The starting design is a 94-residue helical minibinder that lays its third helix across a DUF1811 family protein from Paenibacillus, with helices 2 and 4 also touching the target.

Target sequence: MNTRYSELSQEQLREEIERLEKELAKAESAWQENVIRQKAYMAKSYLMKGLQLPQGTYRVGHEPRTFQLERMNGIMAWGRWDDGEEGAVPIAALLLP

Starting binder: MKFFFRYLKNEKGYKKFKKEFSKFRRSLRKKYRETDDEDTQDEVAMALNDLRQFYREVRSGDDPESKAELVVDFLKDVLSDNLPLLGFFLSFFV

A model of the two together, with the target as the first chain:
């Protein structure tokens, strides 16, 4: 798909998520799974556009480490990983309380 | 994709890889600061997130050539609309 996820309708985003989940089931390596999964989180985050998450510590989907959310920008949550490194995570990958 | 990540063949090459990888990450952070396009910011942020995970895995020593191949595929997908940064990264592999 050559169209940015931010330009897709909700129905188009759901169709893309379904396609990515089918690709994920056929993935042949952990790294291929990670690539497909991250695209799916990005698409899911656009479905959740407008959701605001409070500052705090979150578990991140399919990631063994925790993430300290400090601020949001677009569909990305910015903050720090548990080793202090600055980073960003799509909001769909954060586990809501 | 069947290309060889030549920097990861030995300790000297691995040291070179770390240096070039840091340069690439700095370029992505600069792109984030310089753009006011929210979609580009999201794509760069996602790329930075995945490159962090890649760097941790490469340091573990498990089959770095296969991992480099997948990083190239990842960046082609995530940075498809940011060809100058993609071109910079691809020059690192070829």
């Amino acid at each position: 798909m050559n169209t940015r996820y931010s330009e897709l309708s909700q129905e188009q985003l759901r169709e893309e998520i379904e396609r990515l989940e089918k690709e994920l089931a056929k993935a042949e390596s952990a790294w291929q799974e990670n690539v497909i999964r991250q695209k799916a989180y990005m698409a899911k985050s656009y479905l959740m556009k407008g959701l605001q998450l409070p500052q705090g510590t979150y578990r991140v989907g399919h990631e063994p480490r925790t993430f300290q959310l400090e601020r949001m920008n677009g569909i990305m949550a910015w903050g720090r990983w548990d080793d202090g490194e600055e980073g960003a995570v799509p909001i769909a990958a954060l586990l809501l309380p | 994709m069947k290309f060889f990540f030549r920097y990861l063949k030995n300790e000297k090459g691995y040291k070179k890889f770390k240096k070039e990888f840091s340069k690439f990450r700095r370029s992505l952070r600069k792109k984030y600061r310089e753009t006011d396009d929210e979609d580009t910011q999201d794509e760069v942020a996602m790329a930075l997130n995945d490159l962090r995970q890649f760097y941790r895995e490469v340091r573990s020593g498990d089959d770095p050539e296969s991992k480099a191949e997948l990083v190239v595929d990842f960046l082609k997908d995530v940075l498809s609309d940011n060809l100058p940064l993609l071109g910079f990264f691809l020059s690192f592999f070829v």

The acidic start of binder helix 3 sits by target Arg4 and Tyr46, its middle covers target Met76, and its far end reaches target Trp31 and Glu63. All structures and binding changes here are computed, and none has been checked by measurement. Each variant is compared with the parent sequence, the best design so far, which changes only when a mutation is kept.

## Asp39Gln

What happens when Asp39Gln removes a charge early in helix 3? Predicted binding is essentially unchanged. Aspartate forms a salt bridge with target Arg4 and a hydrogen bond with Ser6. Glutamine keeps the latter and bonds to the backbone of target Thr3, which may offset the loss of Arg4 bridges here and at binder Glu43.

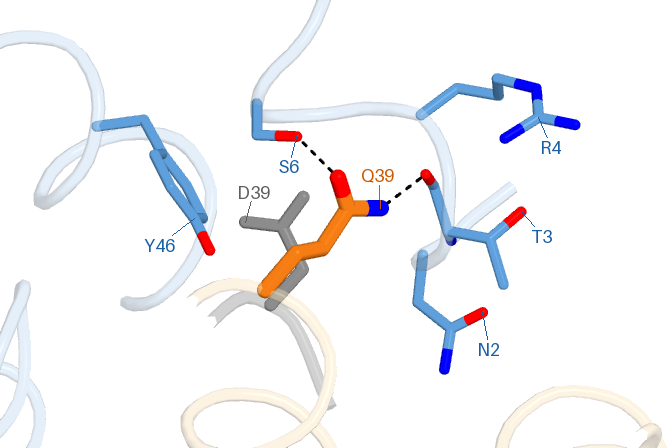
Asp39Gln near target Thr3, Arg4 and Ser6, with the old side chain gray, the new one orange and target residues blue. The close-ups each come from a single predicted structure, whose polar contacts are dashed; the text goes by what most predictions agree on, which may be fewer bonds.

## Asp77Phe

How does an aromatic ring fare on helix 4, with Asp77Phe? The predicted effect is neutral. Phenylalanine cannot reproduce aspartate's salt bridge to target Lys39, so that pairing may be dispensable, though the variant's placement is uncertain.

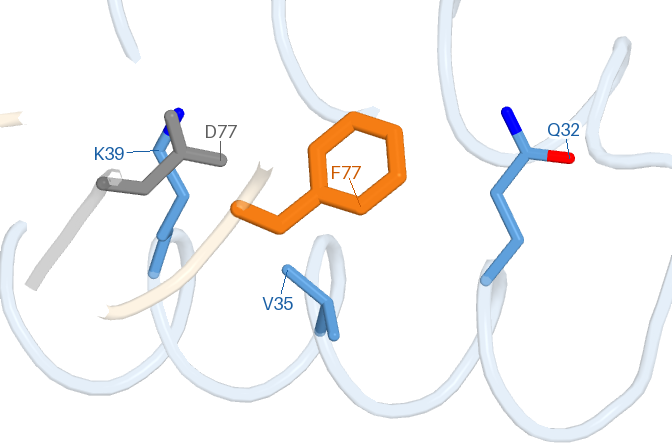
Asp77Phe, overlaid on the earlier pose, near target Gln32, Val35 and Lys39.

## Gln53Leu

What does Gln53Leu do, late in helix 3? It is predicted to improve binding greatly and is kept. Glutamine only grazes target Trp31, Asn34 and Glu63, whereas leucine rests against target Gln38. A compact, branched hydrocarbon plausibly fits here without the cost of burying an amide. Binder Asp42 also gains a hydrogen bond to the backbone of target Ile75.

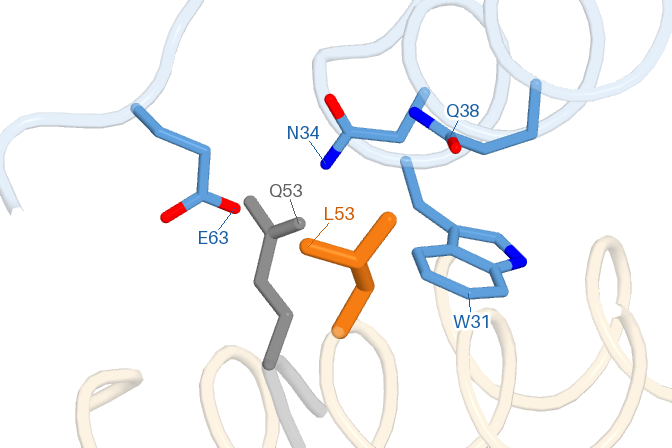
Gln53Leu among target Trp31, Asn34, Gln38 and Glu63.

## Asp42His

Suppose Asp42His puts a ring earlier in that helix: what follows? The predicted effect is strongly negative. Aspartate hydrogen-bonds to target Tyr46 and the Ile75 backbone. Histidine keeps the Tyr46 bond and touches target Met42 and Met76, but its backbone partner becomes Asn73. The added packing apparently cannot replace a small, well-placed carboxylate.

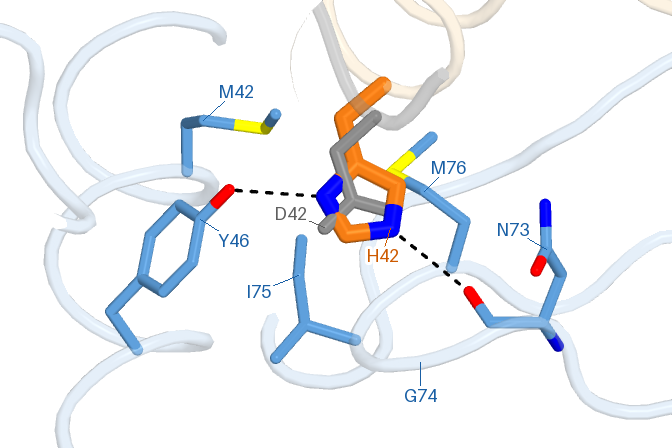
Asp42His beside target Met42, Tyr46, Asn73, Ile75 and Met76.

## Glu43Trp

And Glu43Trp, one residue along? This mutation is predicted to impair binding severely. Glutamate pairs with target Arg4, and tryptophan trades that charge for bulk. Either change could be responsible, since the variant cannot be placed reliably.

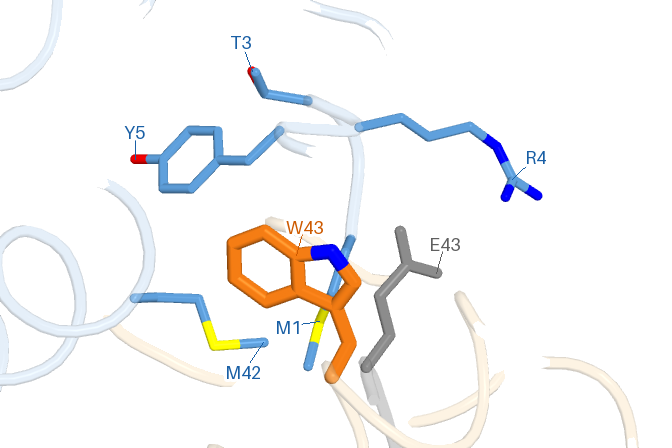
Glu43Trp near target Thr3, Arg4, Tyr5 and Met42.

## Leu48Tyr

Which way does Leu48Tyr go, midway along helix 3? Its predicted effect is negative. Leucine hardly reaches target Trp78, while tyrosine lies against both Trp78 and Gly87. The added contact does not explain the decline.

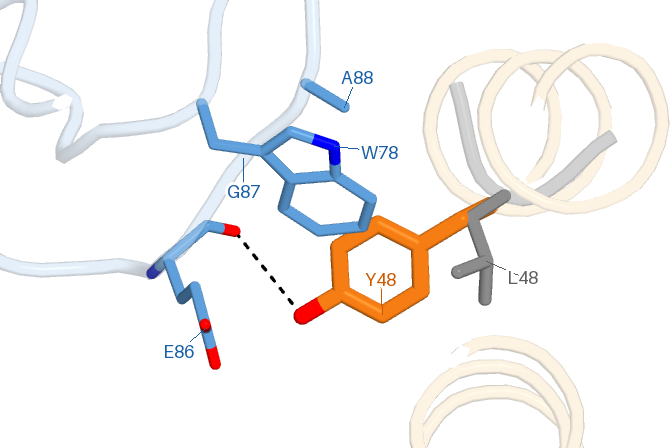
Leu48Tyr beside target Trp78 and Gly87.

## Arg52Val

What if Arg52Val shortens a side chain one turn later? The variant is predicted to impair binding sharply. Although close to the like-charged target Arg65, arginine bridges to target Glu63 and leans on Trp81. Valine's contacts are uncertain, but it probably lacks the reach, as well as the charge, to substitute.

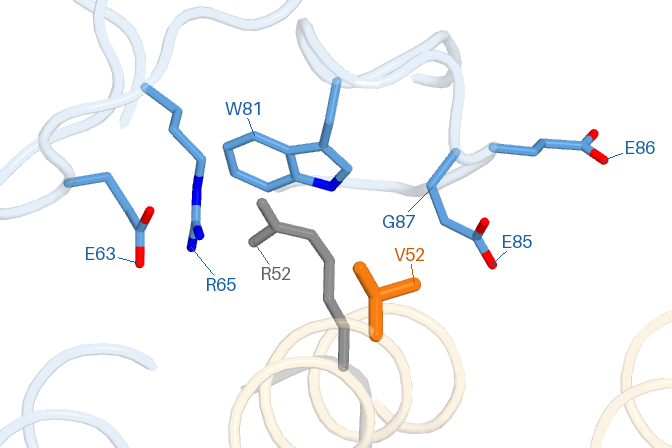
Arg52Val near target Glu63, Arg65 and Trp81.

## Leu53Met

How does Leu53Met, exchanging hydrophobic residues on helix 3, compare? The predicted effect is large and negative. Methionine retains leucine's contact with target Gln38 and adds Trp31, but binder Phe74 loses its packing against that tryptophan. Shape seems to matter beyond hydrophobicity, with the longer, flexible chain perhaps disturbing its neighbours.

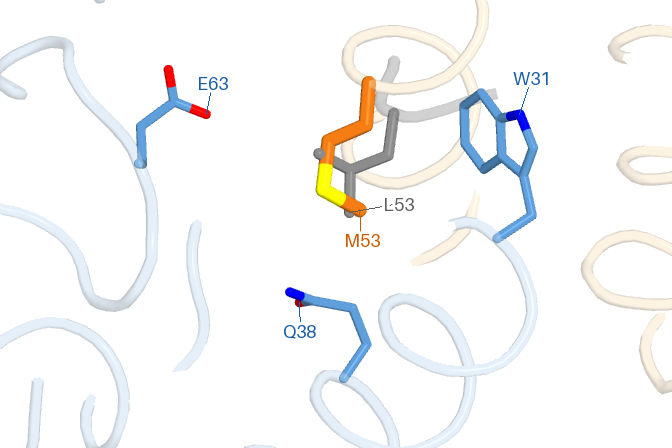
Leu53Met among target Trp31, Gln38 and Glu63.

## Arg52Phe

What about an aromatic residue next door, with Arg52Phe? It is predicted to impair binding greatly. A ring might pack against target Trp81 as arginine does, but cannot form the salt bridge to Glu63. No dependable pose emerges, yet the valine and phenylalanine results together suggest a need for a long, positive side chain.

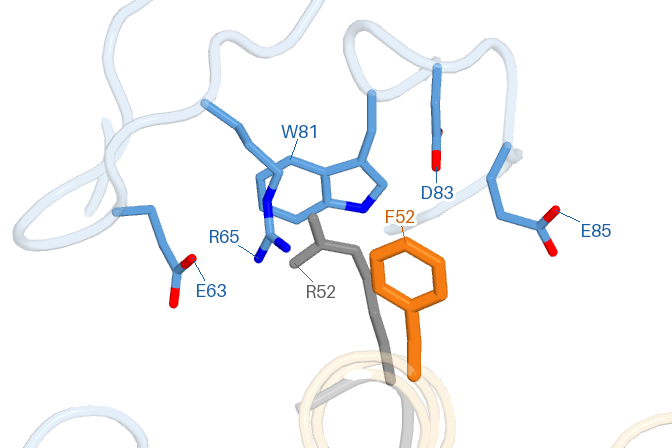
Arg52Phe near target Glu63, Arg65, Trp81 and Glu85.

## Asp42Asn

What comes of Asp42Asn, which keeps this helix 3 residue's size but drops its charge? A strongly negative effect is predicted. Asparagine preserves the hydrogen bond to target Tyr46 but loses the one to the Ile75 backbone. Histidine loses it too, which points to the carboxylate, with its two acceptor oxygens.

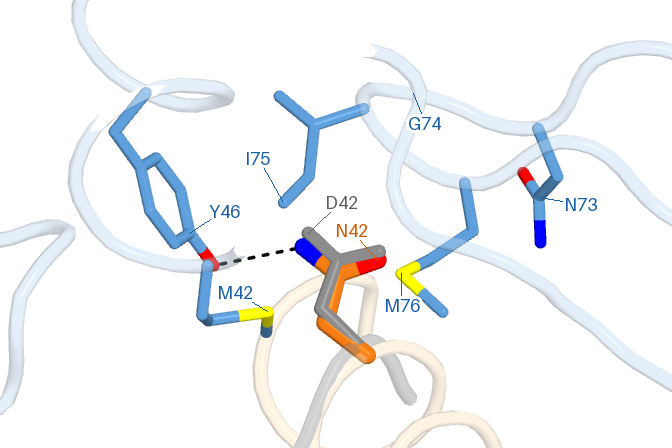
Asp42Asn beside target Tyr46, Gly74 and Ile75.

## Arg29Ala

On helix 2, what does Arg29Ala do? It is predicted to impair binding markedly. Arginine merely brushes target Glu86, and alanine makes no lasting contact. Lost attraction to that acid may contribute, but the contacts hardly explain so large an effect.

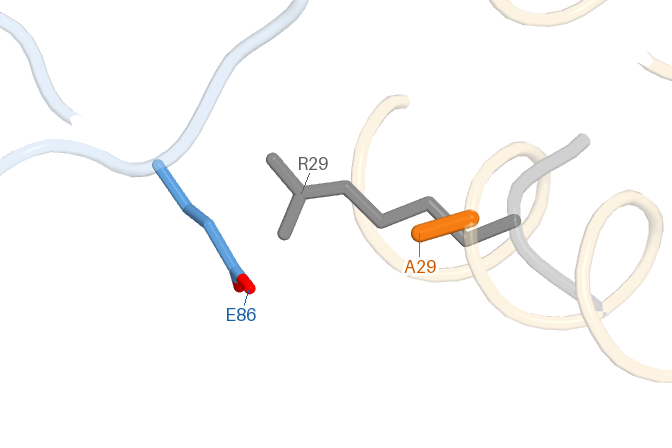
Arg29Ala near target Glu86.

## Glu69Asn

Where does Glu69Asn, on helix 4, leave the design? Predicted binding stays level with the parent sequence. Neither side chain consistently touches the target, which fits that result.

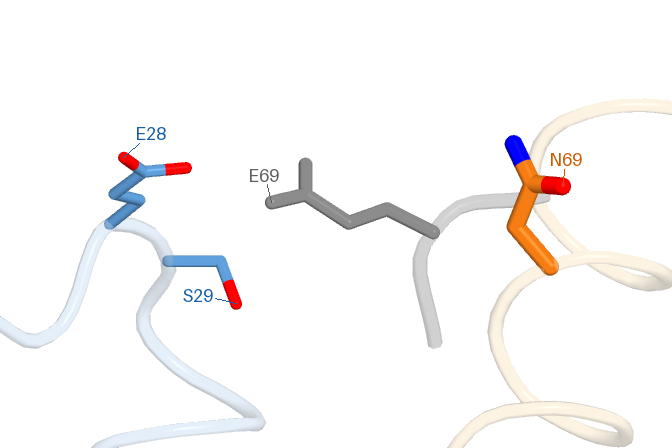
Glu69Asn with target Glu28 and Ser29.

## Met46Ile

What happens when Met46Ile introduces branching at the centre of helix 3? The predicted effect is strongly negative. Methionine nestles among target Gln38, Met42, Met76 and Pro90. Isoleucine is shorter and stiffer and may fill that space poorly, although its modelled position is too uncertain to tell.

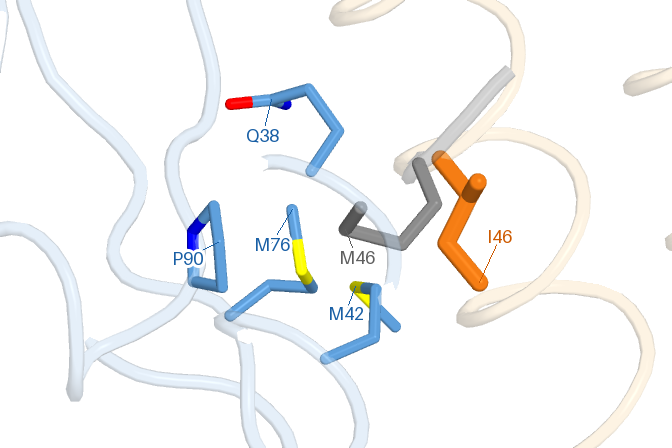
Met46Ile among target Gln38, Met42, Met76 and Pro90.

## Arg25Glu

How does a charge reversal on helix 2, Arg25Glu, turn out? Little change in binding is predicted. Arginine's salt bridge to target Glu85 disappears and glutamate finds no regular partner, suggesting that this bridge contributes little.

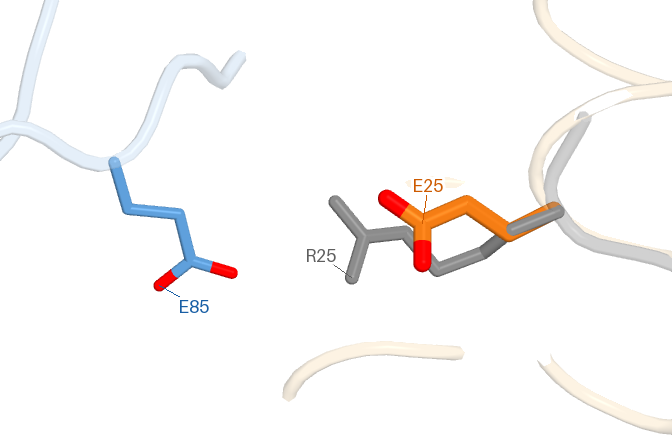
Arg25Glu near target Glu85.

## Glu43Gln

What does Glu43Gln do by turning a helix 3 acid into an amide? It is predicted to impair binding. The salt bridge to target Arg4 gives way to glancing contact with Arg4, Met42 and Tyr46. Binder Asp37 and Thr40 also release that arginine, although binder Asp39 picks it up. Alongside the tryptophan variant, this suggests a preference for negative charge here.

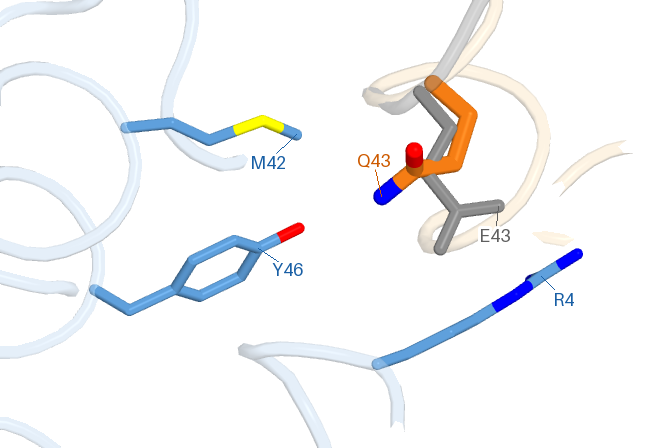
Glu43Gln beside target Arg4, Met42 and Tyr46.

## Phe88Leu

What about Phe88Leu, on helix 5? The predicted effect is positive, and the mutation joins the parent sequence. Neither residue holds a contact with the target, so the interface offers no explanation. A change in the binder's own packing is one possibility.

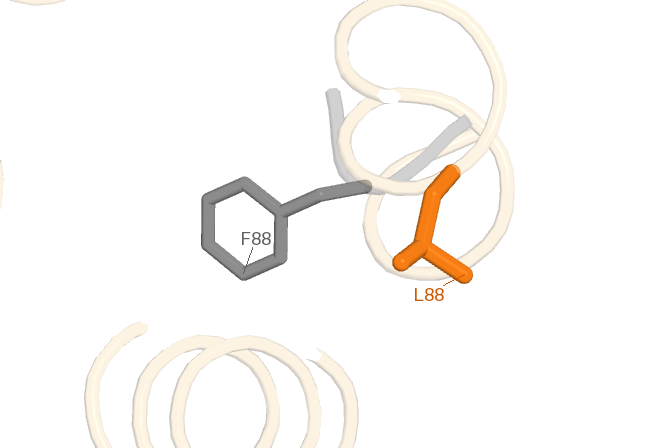
Phe88Leu, with the old binder overlaid on the new pose and no target residue near enough to draw.

## Ala45Gly

What follows when Ala45Gly removes a methyl group from helix 3? The mutation is predicted to improve binding and is kept. Alanine presses against target Met76 and Trp78, which glycine only skims. Binder Leu48 now packs against target Trp78, and binder Asp42 against target Tyr46, while binder Tyr32 loses hydrogen bonds. Glycine usually destabilizes helices, but here it may let neighbouring residues settle closer.

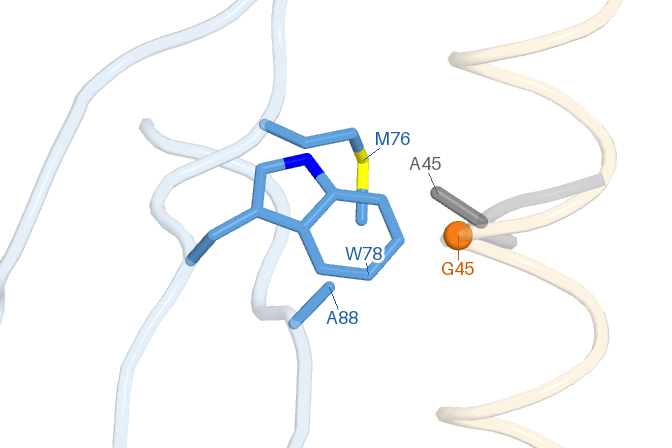
Ala45Gly beside target Met76, Trp78 and Ala88.

## What this target wants

The best design overall carries Gln53Leu, Phe88Leu and Ala45Gly. It is predicted to bind far better than the starting design, with a confidently modelled interface.

Final binder: MKFFFRYLKNEKGYKKFKKEFSKFRRSLRKKYRETDDEDTQDEVGMALNDLRLFYREVRSGDDPESKAELVVDFLKDVLSDNLPLLGLFLSFFV

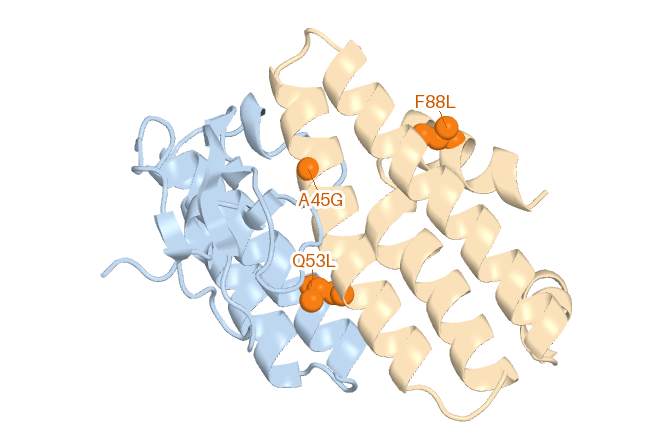
The final complex, with the target pale blue, the binder pale orange and side chains that differ from the start as orange spheres.

The predictions favor an interface carried by binder helix 3. Its early turns need acids: Asp42 for target Tyr46 and the Ile75 backbone, and Glu43 for target Arg4. Its middle does best with a tiny Gly45, a flexible Met46 against target Met42, Met76 and Pro90, and Leu48 by target Trp78. Farther on, it needs the long, positive Arg52 for target Glu63 and Glu85, and the branched Leu53 against target Gln38. Elsewhere on the binder, Arg29 facing target Glu86 is favored, as is Leu88 away from the interface.

The same predictions argue against removing the charge at binder positions 29, 42, 43 or 52, and against isoleucine at 46, tyrosine at 48 or methionine at 53. The substitutions tried at 25, 39, 69 and 77 make little difference, so a modelled salt bridge alone does not show that a residue is needed.